The binder covered a patch of short strands and loops on a MaoC family dehydratase from Haloarcula. The surface was mostly polar, with several aspartates, threonines and glutamines, an arginine, and glycines that left the backbone exposed. All structures and binding effects described here were computed, and none was measured.

Target sequence: MKLYEDVSVGDVRQSDGYTVSKSEIVEFGEKYDPQPFHTDADAAKDSVFGGLVASGWQTAAICMRLNVQNSEDMATQAGVGVDDLRWHQPLQPGDTLRLRTEIIDKRPSDSDPSRGYITTRHEGLNQDDELVISYEATAMIRRETDE

Starting binder, a 94-residue minibinder: SSYEKRIMNKEEVLEKIDELIELAEEFGNEEIYEALEKAKEEVEKLPDDSKYEVITDSAVNAEESVVRGKGENGLKLHVVFPELGKAFSIKRIN

Backbone model:
Amino acid sequence: MKLYEDVSVGDVRQSDGYTVSKSEIVEFGEKYDPQPFHTDADAAKDSVFGGLVASGWQTAAICMRLNVQNSEDMATQAGVGVDDLRWHQPLQPGDTLRLRTEIIDKRPSDSDPSRGYITTRHEGLNQDDELVISYEATAMIRRETDE
Amino acid sequence: SSYEKRIMNKEEVLEKIDELIELAEEFGNEEIYEALEKAKEEVEKLPDDSKYEVITDSAVNAEESVVRGKGENGLKLHVVFPELGKAFSIKRIN
């Protein structure tokens, strides 16, 4: 288990891939983002996207899944927040997303010596190595305590 | 690493496509098989000095098989075998 002390700014990780299906795009859209271009392939043809695309929020959820799988060795305790979330282009049915993460900041907690905070840049890339989504995520991570 | 990118010449990419055809046959995936046979025919017609970027992703979470292709002078193909947890992308680059 990697603690706060075991990670460094500049550490990079790359995840496995995740292929999004048409059925899961429609399912997510119907539950959480029921726009026609996320739920109805025929209606999506007339949209600015020219076809069915995943919700940006679904893309972020896939990134969260990939991050959890890619960081099981870290003593993460909780997500704190996300900054600078941008959707650069959508995912289409059958696209494969991969996540690249880089630790860009770390700081100890002022109020709890058993905790620290890690800020990580997340970049979701498709099968063509094109940027789909980016954000900075901050999470609490356990520290080794002397007390 | 689960992710590999290579530049292949015409002969190398044809060998790769044949390898993928064998996998499609093994899994009984007719849609992928037919798309790969069409891609093979397209590559066979391209110049001997054609070059291809081939991406292999050997650890992919996928529910279903995928094949997406664009032909006509600029081959671009994306294939996903959920049975193997693998994805392949082939793109002509010259």

At the outset, a binder loop lay along target residues Asp16 to Thr19. The binder's strands reached across the target's Gln92 to Arg98 stretch and its loop of Gln127, Asp128 and Asp129. Each design was built on the running best and compared with it.

## Design 1: S65P

S65P was predicted to be neutral. Neither serine nor proline at this binder loop position kept a steady contact with the target. The binder's Arg68 gained packing against the target's Gly94, but with no clear benefit, and the starting design remained the running best.

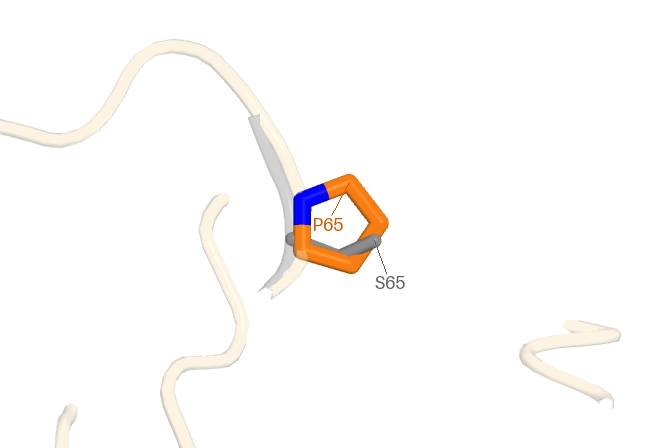
S65P, with no target residue near enough to draw; close-ups show the old side chain in gray, the new one in orange and target residues in blue. Only one of the repeated predictions is pictured each time, with dashes for its possible hydrogen bonds; the description keeps to bonds found in a majority of the models.

## Design 2: S58P

S58P was predicted to be tolerated, without improving on the start. Ser58, in the binder's second strand, had no lasting target contact, whereas the proline's backbone hydrogen-bonded to the target's Thr19 in a shifted pose. The binder's Asp57 gained contacts with Gly17 and Thr96, while its Tyr3 and Lys5 lost their polar bonds to Asp129. Gains and losses apparently cancelled, and the serine stayed.

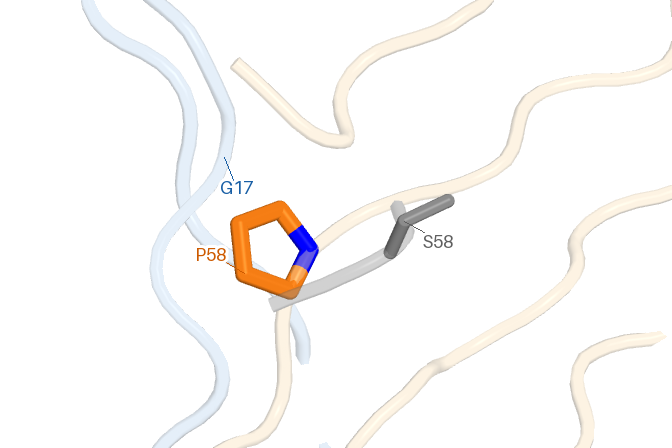
S58P near target Gly17, with the old binder laid onto the new pose.

## Design 3: R68K

R68K was predicted to boost binding. In the binder's third strand, arginine had hydrogen-bonded to and packed against the target's Gln92 and formed a salt bridge with Asp95. Lysine kept the hydrogen bond and the salt bridge, packed against Gly94 instead, and added a hydrogen bond to the backbone of Pro93. Its compact charged tip may have fitted this cluster of oxygen atoms better than arginine's broad, flat group. This became the running best.

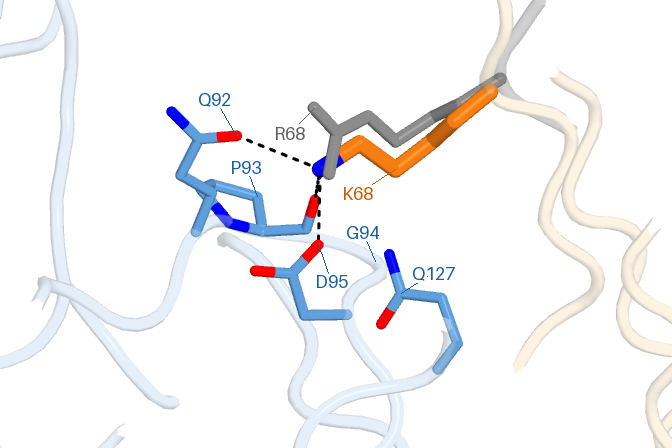
R68K with target Gln92, Pro93, Gly94, Asp95 and Gln127.

## Design 4: A62P

A62P underperformed in silico and was dropped. The binder's loop alanine had only grazed the target's Thr19, and proline made no steady contact. Nearby, the binder's Ala59 lost its packing on Asp16 and its backbone hydrogen bond with Gly17, and Val60 came away from Thr96. New hydrogen bonds at the binder's N-terminus did not compensate. Proline restricts the backbone, so it may have bent the loop out of a useful shape.

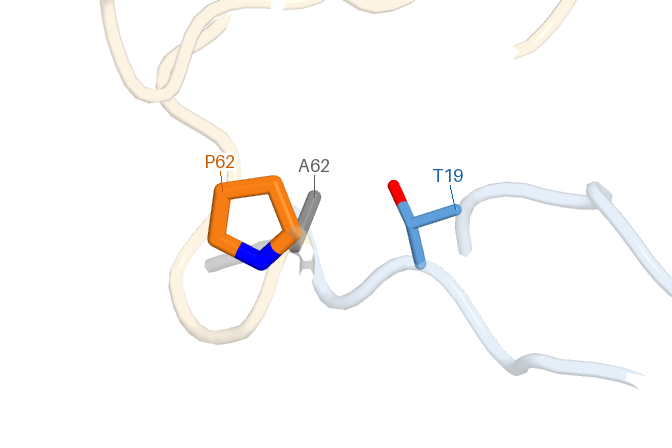
A62P beside target Thr19.

## Design 5: S2N

S2N was expected to make little difference. Near the binder's N-terminus, serine had brushed the target's Ser15 and Asp16, and asparagine brushed only Asp16. One marginal polar contact replaced another, and the running best was unchanged.

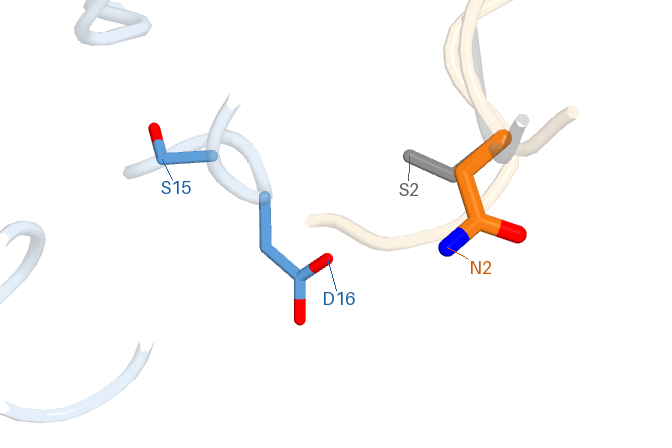
S2N near target Ser15 and Asp16.

## Design 6: H78F

H78F was predicted to be deleterious. His78, in the binder's fourth strand, had packed against the target's Gln127 and hydrogen-bonded to Thr96. Phenylalanine preserved the packing but has no ring nitrogen to make that bond. The binder's Val60 also lost touch with Thr96, although Ala62 gained packing on Thr19. The site seemed to need a polar ring, and histidine was kept.

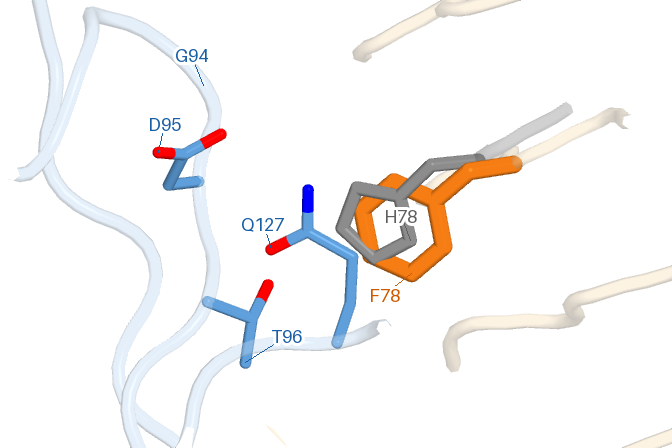
H78F with target Gly94, Asp95, Thr96 and Gln127.

## Design 7: I55L

I55L was expected to hurt binding and was not carried forward. Both side chains, in the binder's second strand, made only glancing contact with the target around Gln127 and Asp129. Farther along the binder, Ala59 and Val60 lost contacts, while Asp57 and Ser58 formed new ones with Gly17 and Asp16. Isoleucine generally favors strands more than leucine does, which may have mattered, but the contacts gave no clear explanation.

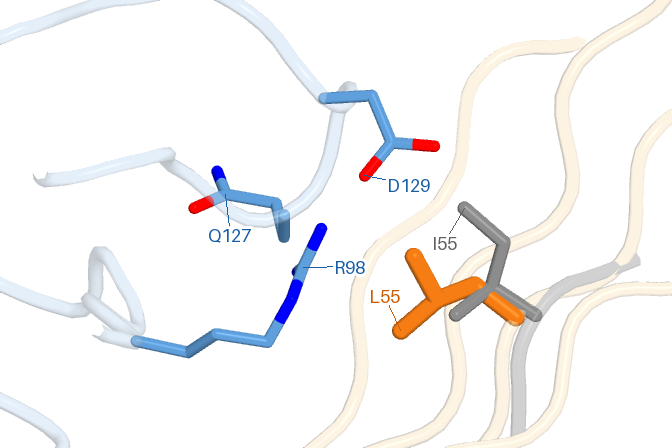
I55L near target Arg98, Gln127 and Asp129.

## Design 8: D57Q

With D57Q, the design outperformed the running best in silico and replaced it. The binder's Asp57 had formed a salt bridge with the target's Arg98 at the start, but by now it touched Gly17, Thr96 and Arg98 only lightly. The longer, uncharged glutamine packed against Thr96.

Next door, the binder's Ser58 took over contacts with Asp16 and Gly17 from Ala59, and also hydrogen-bonded to Asp16. A similar handover had accompanied I55L without benefit, so the packing on Thr96, or shedding a negative charge near an acidic surface, was the likelier source of the gain.

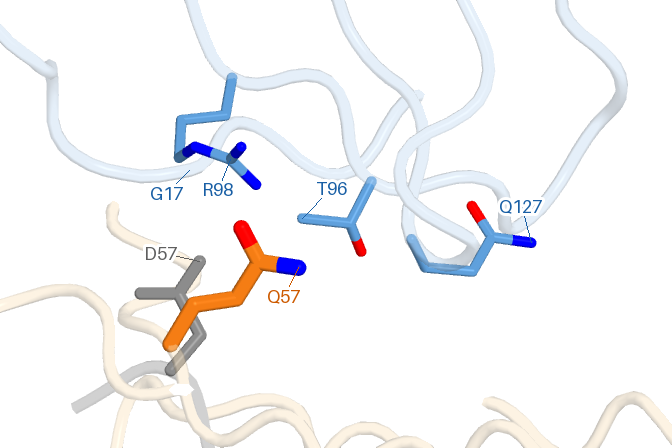
D57Q with target Gly17, Thr96, Arg98 and Gln127.

## Design 9: V60H/K68Y

V60H/K68Y was predicted to be severely damaging and was discarded. In the binder loop, histidine retained valine's packing on the target's Asp16 and its backbone bond with Gly17, and added a hydrogen bond to Asp16. Tyrosine, however, kept none of Lys68's contacts with target residues Gln92 to Asp95, and the binder's Ser58 lost a hydrogen bond to Gly17. Removing the lysine was the more plausible cause, though the paired substitutions left that uncertain.

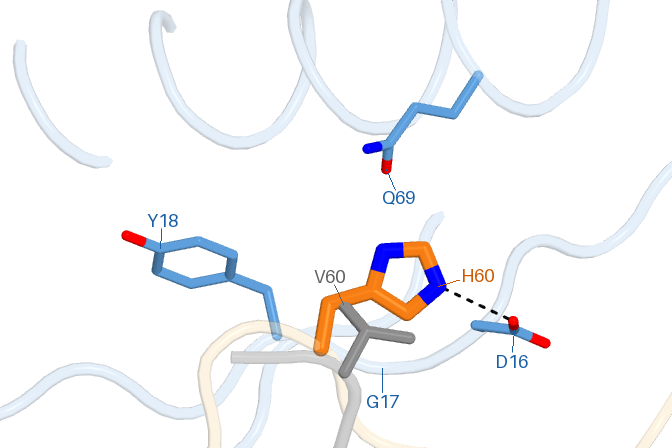
V60H, one substitution of the pair, with target Asp16, Gly17, Tyr18 and Gln69.

## Design 10: S58P

On the current running best, S58P was predicted to diminish binding. The binder's Ser58 now had hydrogen bonds to the target's Asp16 and the backbone of Gly17. Proline kept the packing on Asp16 and a backbone-to-backbone bond, but lost the other hydrogen bonds, and the binder's Gln57 slipped off Thr96. The same substitution had been neutral in Design 2, probably because the serine had no contacts to lose then. Serine was retained.

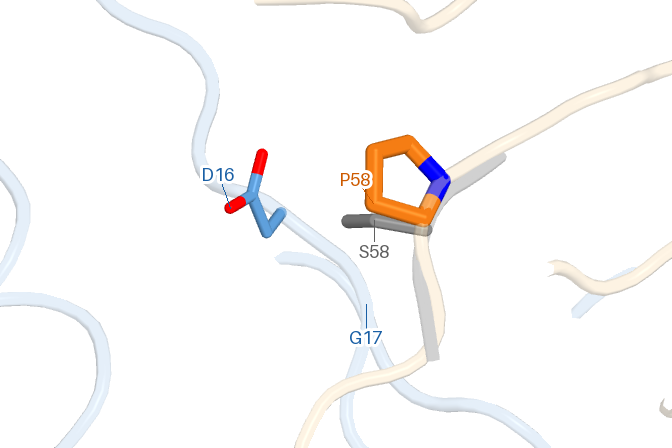
S58P beside target Asp16 and Gly17.

## Design 11: K68N

K68N underperformed in silico, so lysine stayed. Shorter and uncharged, asparagine lost the salt bridge to the target's Asp95, the hydrogen bonds to Gln92 and Pro93, and the packing on Gly94. Taken with the arginine and tyrosine variants, this suggested that the position needed both reach and positive charge.

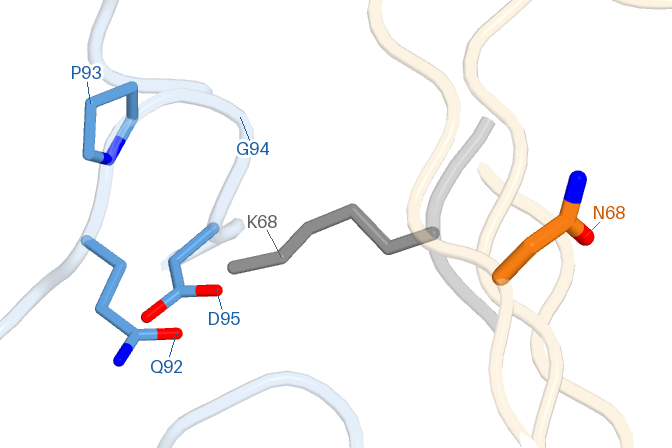
K68N with target Gln92, Pro93, Gly94 and Asp95.

## Design 12: V60T/S89N

V60T/S89N was predicted to be advantageous and became the running best. In the binder's fifth strand, Ser89 had only skimmed the target's Gln127. Asparagine packed against it and hydrogen-bonded to both its backbone and Asp128, a natural use for an amide facing a polar loop.

Meanwhile, threonine at binder position 60 gave up valine's packing on Asp16 and backbone bond with Gly17, and Ser58 lost a hydrogen bond to Gly17. The contacts pointed toward Asn89 as the helpful change, but neither substitution was tested alone.

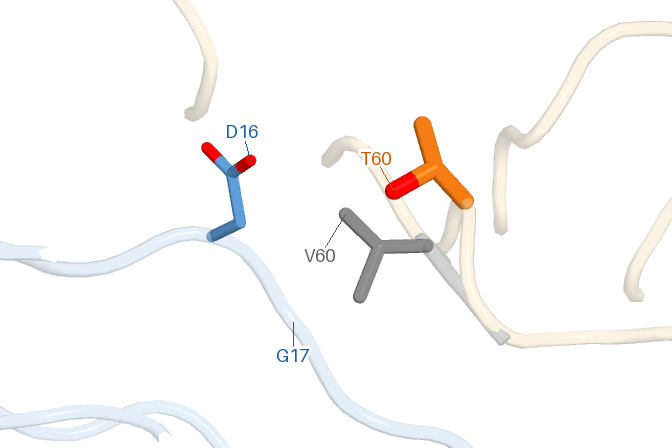
V60T, one substitution of the pair, beside target Asp16 and Gly17.

## Design 13: Q57S

Q57S was expected to hurt, and glutamine was kept. Serine scarcely reached the target's Thr96, against which glutamine had packed. The binder's Ser58 regained a hydrogen bond to Gly17, but Ser2 lost one to Asp16. Since serine is also uncharged, glutamine's advantage probably involved its length, beyond simply removing aspartate's charge.

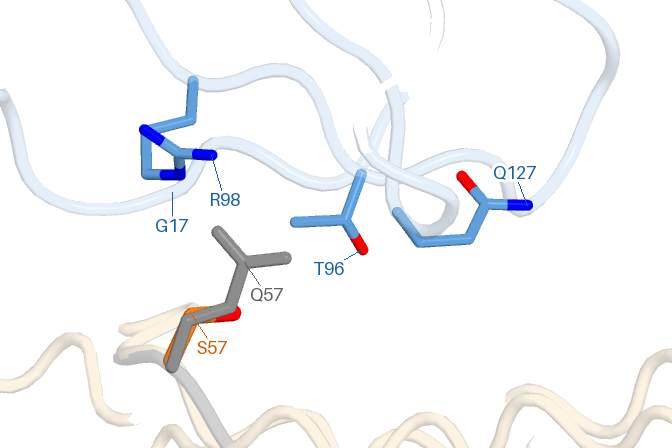
Q57S with target Gly17, Thr96, Arg98 and Gln127.

## Design 14: E53K

The charge reversal E53K was predicted to be neutral. Glu53, in the binder's second strand, had sat near the like-charged target residue Asp129. Lysine removed that pairing and hydrogen-bonded to the backbone of Asp128. The contacts did not explain why this brought no gain, and the running best stood.

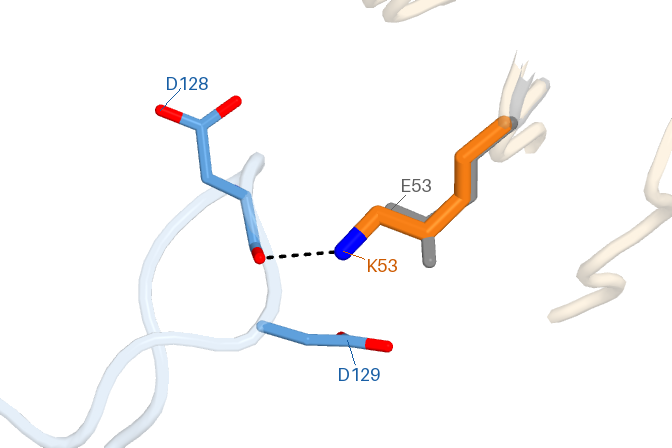
E53K near target Asp128 and Asp129.

## Design 15: K5E/A87V

K5E/A87V was predicted to diminish binding sharply and was set aside. In the binder's first strand, glutamate abolished Lys5's salt bridge with the target's Asp129. In the fifth strand, valine made only slight contact with Thr96, as alanine had, and also grazed Thr19.

Elsewhere, the binder's Gln57 lost its packing on Thr96, and Ser58 and Lys68 lost hydrogen bonds to Asp16 and Gln92, while Asn61 gained one to Tyr18. The reversed charge, the extra bulk or both could have been responsible.

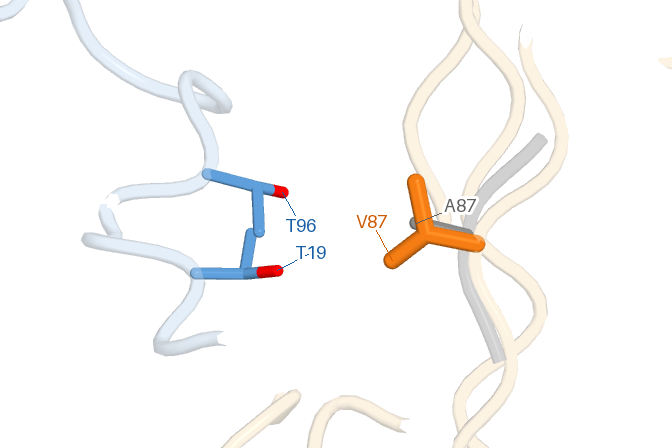
A87V, one substitution of the pair, near target Thr19 and Thr96.

## The final design

The best overall was Design 12, carrying D57Q/V60T/R68K/S89N. It far outperformed the starting binder in silico, and its interface was predicted with confidence.

Final sequence: SSYEKRIMNKEEVLEKIDELIELAEEFGNEEIYEALEKAKEEVEKLPDDSKYEVITQSATNAEESVVKGKGENGLKLHVVFPELGKAFNIKRIN

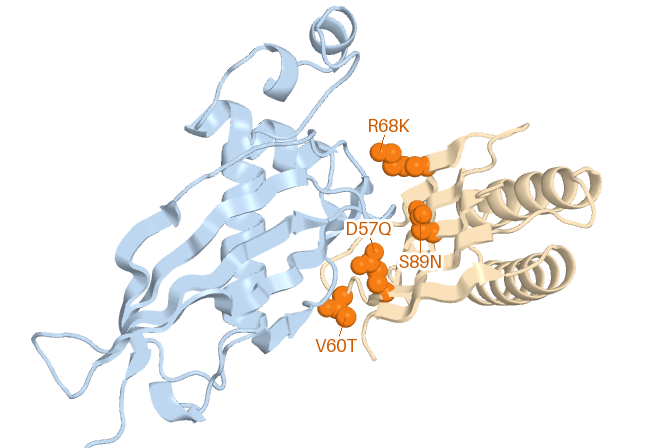
The final complex, with the target in pale blue, the binder in pale orange and side chains that differ from the start as orange spheres.

## What the predictions favor

The predictions favored long or hydrogen-bonding side chains matched to this polar surface. Binder position 68 did best with lysine, bridging to the target's Asp95 and bonding to Gln92 and Pro93. Around the target's Thr96, position 57 favored glutamine's reach and position 78 favored histidine's polar ring. Position 58 favored serine once it engaged Asp16 and Gly17, next to Asn61's contacts with Tyr18 and Thr19.

At the target's acidic loop, the best binder placed Lys5 and Tyr3 against Asp129, Lys76 against Asp128, and Asn89 against Gln127 and Asp128. Support for these was less direct, since they were either never varied or changed only in pairs.

The predictions argued against short or uncharged replacements for Lys68, serine at 57, phenylalanine at 78, leucine at 55, and proline at 62 or at an engaged position 58. The K5E/A87V and V60H/K68Y pairs, each of which removed a lysine salt bridge, fared especially poorly. Substitutions at binder positions 2, 53 and 65 made little predicted difference.